# An antibody Fv against the hydrogenase formation protein HypC

Target, HypC from Eubacteriales: MCLAVPAKIKSIDGNMAYADMFGIEKIVDIELIQNPHRDDYILVHAGFAIEKINMEYYDYLQQIFEQETYEEADTDEK

Starting heavy and light variable domains: VH: EVKLVESGGGLVKPGGSLKLSCAASGFTISDYVMSWVRQTADKRLEWVASIIAIDLKYYSGSVKGRFTISRDIARNILYLQMSSLRSEDTAMYYCARLDREDTNTLHWGQGTLVTVSS VL: DVVVTQTPLSLPVSLGDQASISCRSSEVYKYEEINEFIEWYLQKPGQSPKLLIYKASNRHPGVPDRFSGSGSGTDFTLKISRVEAEDLGVYYCFDGRSIFLKFGGGTKLEIK

Computed backbone of the complex, before any changes:
Amino acid sequence: MCLAVPAKIKSIDGNMAYADMFGIEKIVDIELIQNPHRDDYILVHAGFAIEKINMEYYDYLQQIFEQETYEEADTDEK
Amino acid sequence: EVKLVESGGGLVKPGGSLKLSCAASGFTISDYVMSWVRQTADKRLEWVASIIAIDLKYYSGSVKGRFTISRDIARNILYLQMSSLRSEDTAMYYCARLDREDTNTLHWGQGTLVTVSS
Amino acid sequence: DVVVTQTPLSLPVSLGDQASISCRSSEVYKYEEINEFIEWYLQKPGQSPKLLIYKASNRHPGVPDRFSGSGSGTDFTLKISRVEAEDLGVYYCFDGRSIFLKFGGGTKLEIK
């Protein structure tokens, strides 16, 4: 399955953007989405923004990723 | 190791069809942008098509409507279905993986030759 | 749309010569780290392209130090300090800032 990571566009530079991915800024190629703007929420796969998403879905996906990280940390402690 | 092996090239008449395959090993093709790039006799490289995620497909203007990129994730194979072939489609066709990480580099297969001629 | 222009298209040399190949990309980005996304590939006769230089100036492991890359923004250069027979082939620059894979026209390095 393709794993897509939620992100928020912070600044745009042509076909590229800096996007916040869990508190870390990463360079993402945004040429595949239409009318990208600062503060848009996006899904990132293989270094590319593949879809714009709304804030509710962004918040949901962030919750899912945080839950998975927490569960992995608990397992490692054992 | 990462390995890409193209097959399915050959001689075909104008208006004909051909399906290219690219067998990938050492990585999972659904984790990357996978592309077809062709090289004409004058050694120019031309992007043909790319596939990313489950169903996002992009085509150069010269092949749009005639070529279809696809993949079989379970078998780790990339395809290029070519239809309505023209003489200008004659080229060596390469399968390529785009590493969009820190390097922004391509890993190339060995190529398969397509010749469109009467 | 990104246009990548490579010069010269043919570069005849004698073995031991210094060679220089230029690549110009039509896009300038305001952030410097994005302006370095240029790669160089060598295609030897009968082979597929192989990576030489990534991010404008970094040699891929195993590439001899006689190869060097430089430049930023729109203008990039590949230099070969002493051409050897194994260096003959076609050189391509690649602008990695687009999924549409933008290549220079190629430079054929060949014996005079």

The site comprised target strand residues D13, M16, Y18, I27, D29, H45, F48 and I50, plus loop residues C2, G14, N15, E31, L32, A46 and G47. Numbering is sequential along each chain, and binder residues are marked heavy or light.

Every structure and outcome here was computed, and nothing was measured. Each variant was compared with the baseline, the best design up to then.

## Heavy R100Y and light Y31E/S98G

Heavy R100 formed a salt bridge with target D29 and touched G47 and F48. Light Y31 contacted target D13 and Y18, and light S98 hydrogen-bonded to target E31. Computed binding went down sharply. No reliable pose emerged to explain why, and the starting design remained the baseline.

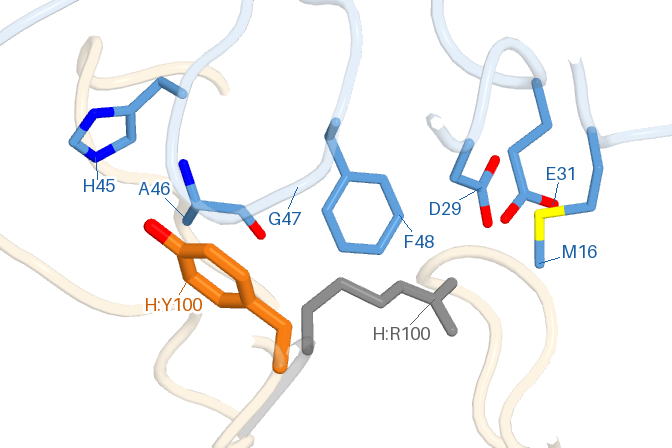
Heavy R100Y overlaid on the earlier pose near target D29, G47 and F48, with the old side chain gray, the new orange and the target blue. In every panel, a dashed line is a polar contact in that particular model; the text goes by what most predictions agree on, which may be fewer bonds.

## Heavy R100V and light E33Y/I34F/F37M

Besides heavy R100, this variant changed light E33, which hydrogen-bonded to target Y18, and light I34 and F37, which covered target M16 and I27. Predicted affinity was much lower. The pose was uncertain, though two new aromatic rings may have crowded the loop.

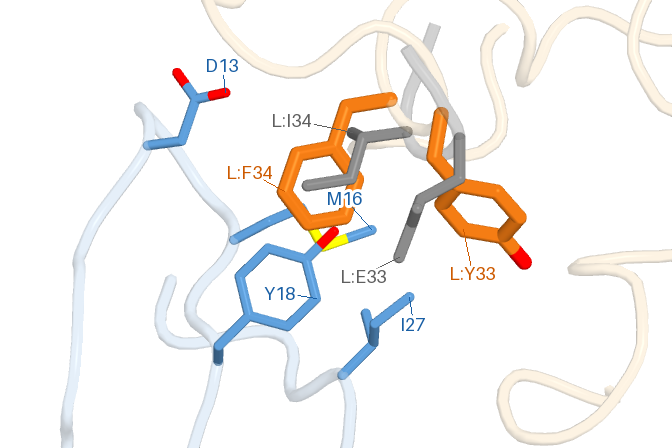
Light I34F and E33Y beside target D13, M16, Y18 and I27.

## Light Y31E/I99P/F100R

Light Y31 lay against target D13 and Y18, and light F100 against target E31. Light I99 made a backbone hydrogen bond to target E31 and touched L32 and F48. The variant ranked far lower, with no dependable pose. Proline lacks a backbone NH and restricts loop shape, so it may have disrupted that bond.

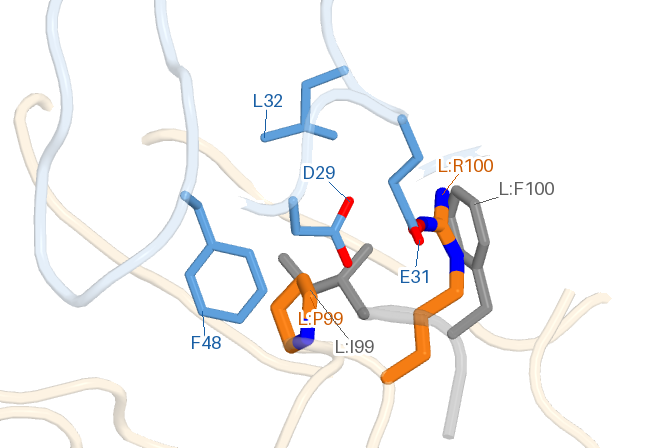
Light I99P and F100R near target E31, L32 and F48.

## Heavy L98R and light Y31Q/E33Q

Heavy L98 rested on target F48, while light Y31 and E33 both met target Y18. The replacements were expected to hurt. Heavy R98 still touched target F48 and light Q31 held D13, but neither glutamine kept Y18, although light I34 now reached it. Heavy R100 lost its target contacts, salt bridge included, perhaps disturbed by the new positive charge nearby.

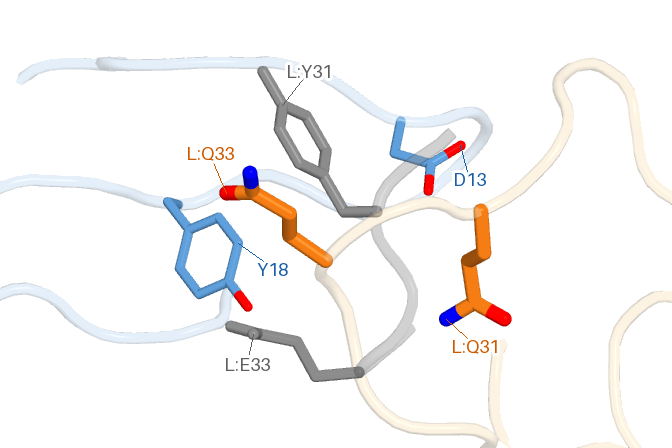
Light Y31Q and E33Q near target D13 and Y18, with the old binder overlaid on the new pose.

## Heavy L56I/R100K and light E33D

Heavy L56 touched target I50, heavy R100 paired with target D29, and light E33 bonded to target Y18. Computed binding went down, and the pose was unresolved. Conservative replacements still alter geometry: aspartate, for instance, may have been too short to reach target Y18.

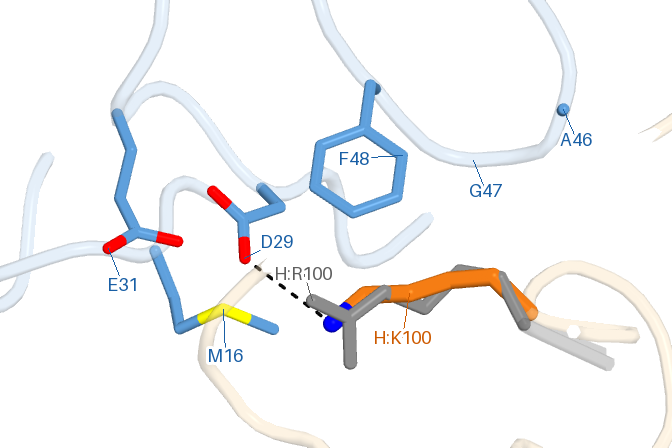
Heavy R100K near target D29, G47 and F48.

## Heavy S30P/Y32G/I52L

The heavy S30 backbone hydrogen-bonded to target H45, heavy Y32 grazed H45 and A46, and heavy I52 met H45, F48 and I50. This variant was expected to be a weaker binder. Its placement was unclear, but rigid proline and flexible glycine could have reshaped CDR-H1.

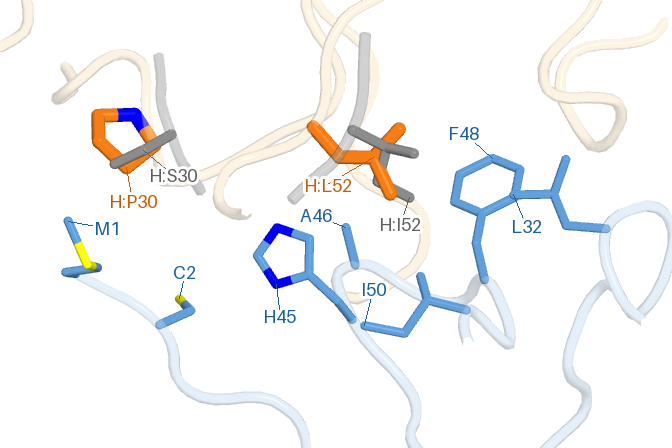
Heavy I52L and S30P near target H45, F48 and I50.

## Heavy Y58G/R100K and light K30N/S98D

Heavy Y58 covered target L32, and heavy R100 paired with D29. Light K30 bonded to target I12 and D13, and light S98 to target E31. Predicted affinity was far lower, without a trustworthy pose. Glycine may have left target L32 uncovered, and aspartate may have repelled target E31.

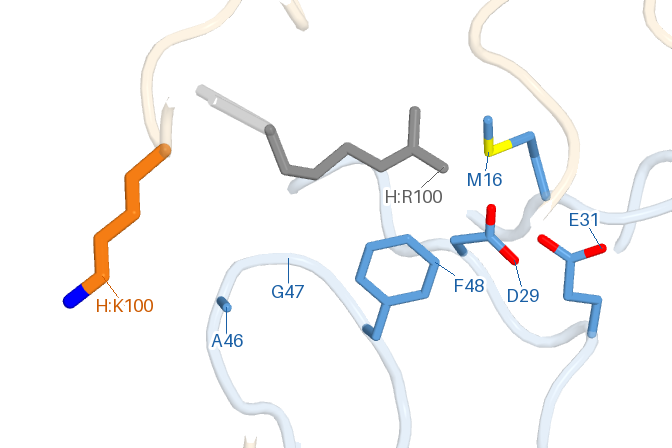
Heavy R100K overlaid on the earlier pose near target D29, G47 and F48.

## Heavy Y58M/R100Y and light Y29Q

Alongside heavy R100, two tyrosines were replaced: heavy Y58 on target L32, and light Y29 on target D13 and G14. The variant ranked much lower. No pose was convincing, though losing both flat rings plausibly weakened packing.

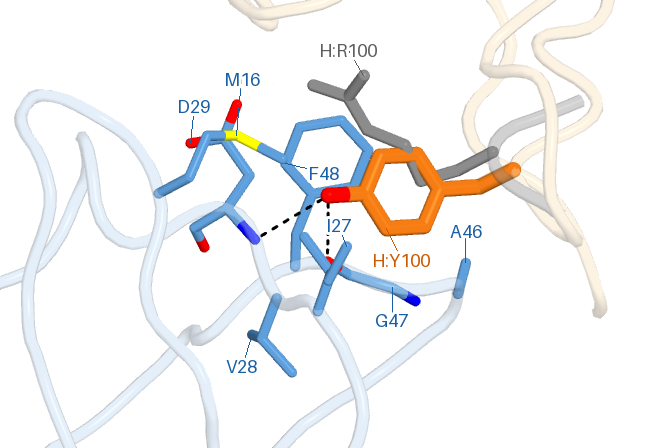
Heavy R100Y near target D29, A46, G47 and F48.

## Heavy Y32T/I52R and light Y29R/F100S

Heavy Y32 brushed target H45, and heavy I52 sat against H45, F48 and I50. Light Y29 touched target D13 and G14, and light F100 target E31. Computed binding fell steeply, leaving the pose in doubt. Charged arginine probably suited the largely nonpolar surface under heavy I52 poorly.

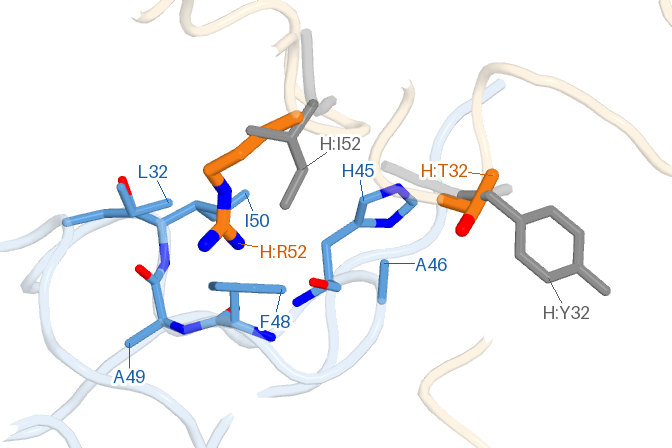
Heavy I52R and Y32T overlaid on the earlier pose near target H45, F48 and I50.

## Heavy L56N and light K30L/F37Y/R97I

Heavy L56 contacted target I50, light K30 engaged target I12 and D13, and light F37 and R97 both met target M16. The set was expected to hurt badly. No clear pose resulted, but asparagine and the tyrosine hydroxyl may have brought polarity to hydrophobic contacts.

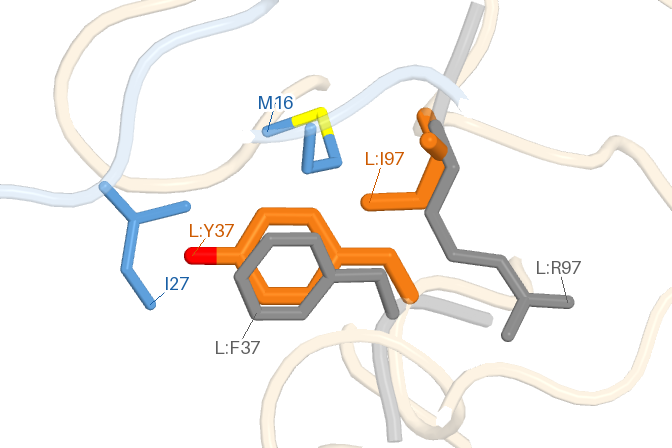
Light R97I and F37Y near target M16 and I27.

## Light Y31L/I34L/S98Y/F100L

Light Y31 and I34 together spanned target D13, M16, Y18 and I27, while light S98 and F100 met target E31. Predicted affinity was lower. With the pose unsettled, the cause stayed unknown, and the starting design was still the baseline.

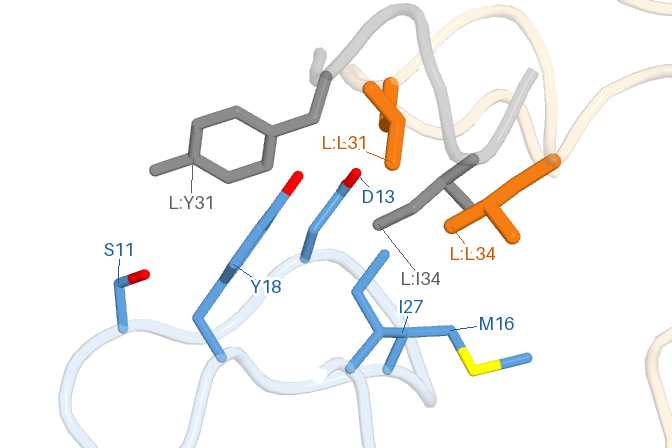
Light Y31L and I34L beside target D13, M16, Y18 and I27.

## Heavy I54V/R100Y and light Y31E/F37M

Heavy I54 had no persistent target contact, and heavy R100 held the bridge to target D29. Light Y31 met target D13 and Y18, and light F37 met M16 and I27. This variant was expected to be a stronger binder and became the baseline.

Heavy Y100 lay against target A46 and G47, whose minimal side chains may leave room for a ring. Light E31 preserved the tyrosine's contacts, including its backbone bond to target D13. Light M37 kept only target M16, and heavy V54 stayed off the target. Light I34 gained contact with target Y18, while light E33 stopped packing there.

The salt bridge was thus dispensable in this combination. Heavy R100Y, light Y31E and light F37M had each appeared in lower-ranked variants, so context probably mattered, and none could be credited alone.

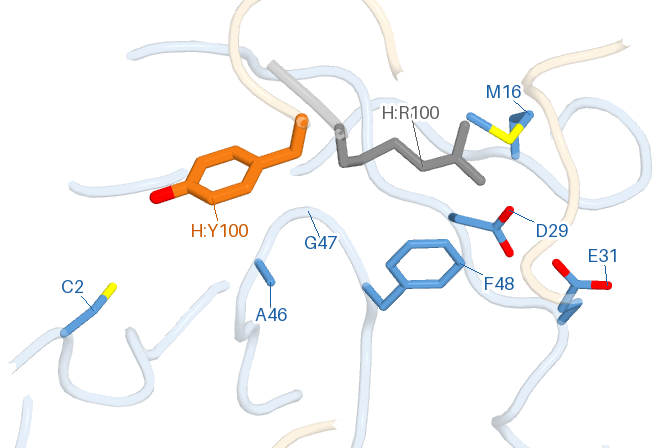
Heavy R100Y near target D29, A46, G47 and F48.

## Light N58D/S98G/F100R

Light N58 made no lasting target contact, light S98 hydrogen-bonded to target E31, and light F100 leaned on that same glutamate. Computed binding went up, and all three replacements joined the baseline.

Light G98 formed a backbone hydrogen bond to target D29, light R100 only skimmed target E31, and light D58 remained off the target. Heavy I52 lost target I50, and light Y29 lost target G14. Glycine may have let the backbone approach target D29, now free of its salt bridge. That would fit the earlier poor showing of light S98G only if other replacements also mattered, since heavy R100Y was present then too.

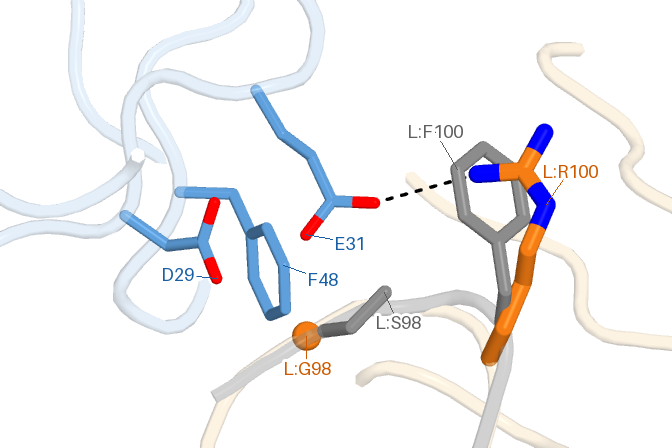
Light S98G and F100R near target D29, E31 and F48.

## Heavy L56M and light I34V/R97G

Heavy L56 touched target I50, light I34 spanned target D13, M16, Y18 and I27, and light R97 lay on target M16. The variant ranked far below the baseline and was dropped. It gave no firm pose, but shrinking both light side chains may have uncovered target M16.

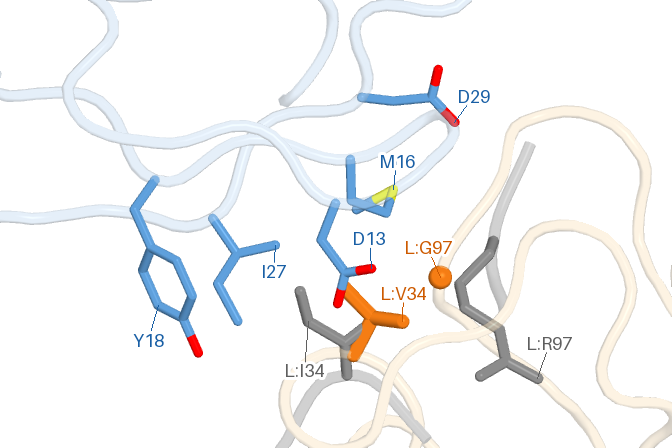
Light I34V and R97G near target M16, Y18 and I27.

## Heavy L56Y/Y100H and light I99D

Heavy L56 met target I50, heavy Y100 covered A46 and G47, and light I99 contacted target E31, L32 and F48. Predicted affinity was much lower, so the baseline stood. The pose was unreliable, though aspartate seemed ill suited to an acidic neighbour and two hydrophobic ones.

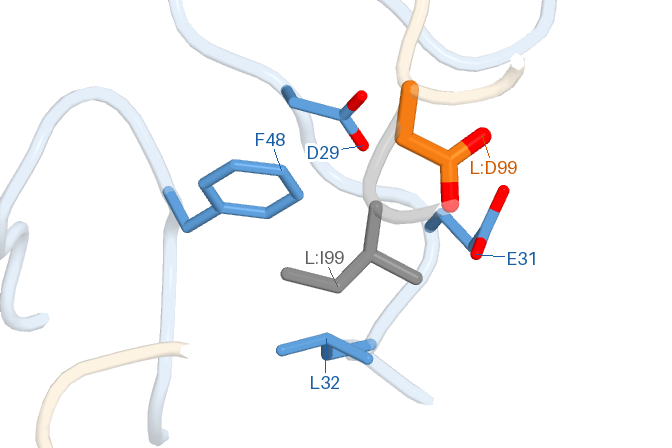
Light I99D near target D29, E31, L32 and F48.

## What the predictions favor

The best design carried heavy I54V/R100Y and light Y31E/F37M/N58D/S98G/F100R. It ranked far higher than the start, with a confidently predicted interface.

Final sequences: VH: EVKLVESGGGLVKPGGSLKLSCAASGFTISDYVMSWVRQTADKRLEWVASIIAVDLKYYSGSVKGRFTISRDIARNILYLQMSSLRSEDTAMYYCARLDYEDTNTLHWGQGTLVTVSS VL: DVVVTQTPLSLPVSLGDQASISCRSSEVYKEEEINEMIEWYLQKPGQSPKLLIYKASDRHPGVPDRFSGSGSGTDFTLKISRVEAEDLGVYYCFDGRGIRLKFGGGTKLEIK

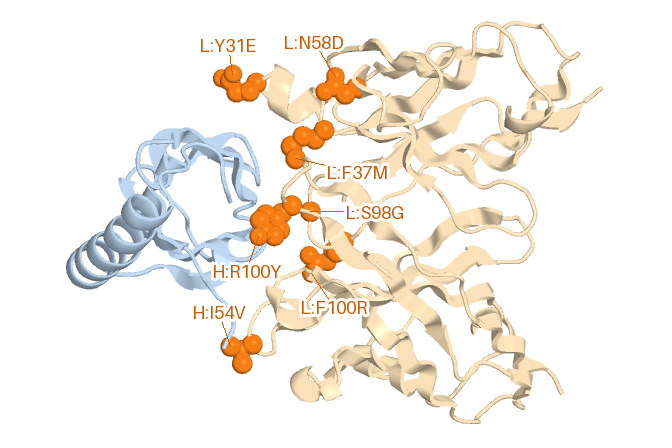
The final complex, with the target pale blue, the binder pale orange and changed side chains as orange spheres.

The predictions favored hydrophobic cover over target L32, F48 and I50, supplied by heavy V33, I52, A53, L56, Y58 and L98 and light I99, with heavy Y100 on target A46 and G47. Across target M16, Y18 and I27, they favored light I34, supported at M16 by light Y29, M37 and R97, with light E33 hydrogen-bonding to Y18.

Most polar contacts used the binder's backbone: heavy S30 to target H45, light K30 and E31 to target D13, light G98 to target D29, and light I99 to target E31. Preserving loop shape therefore appeared more useful than keeping the original salt bridge.

The predictions argued against charged or polar groups on the hydrophobic patches, proline at backbone-bonding positions, and smaller side chains at light I34 and R97. Because replacements always came in groups, these preferences remain inferences.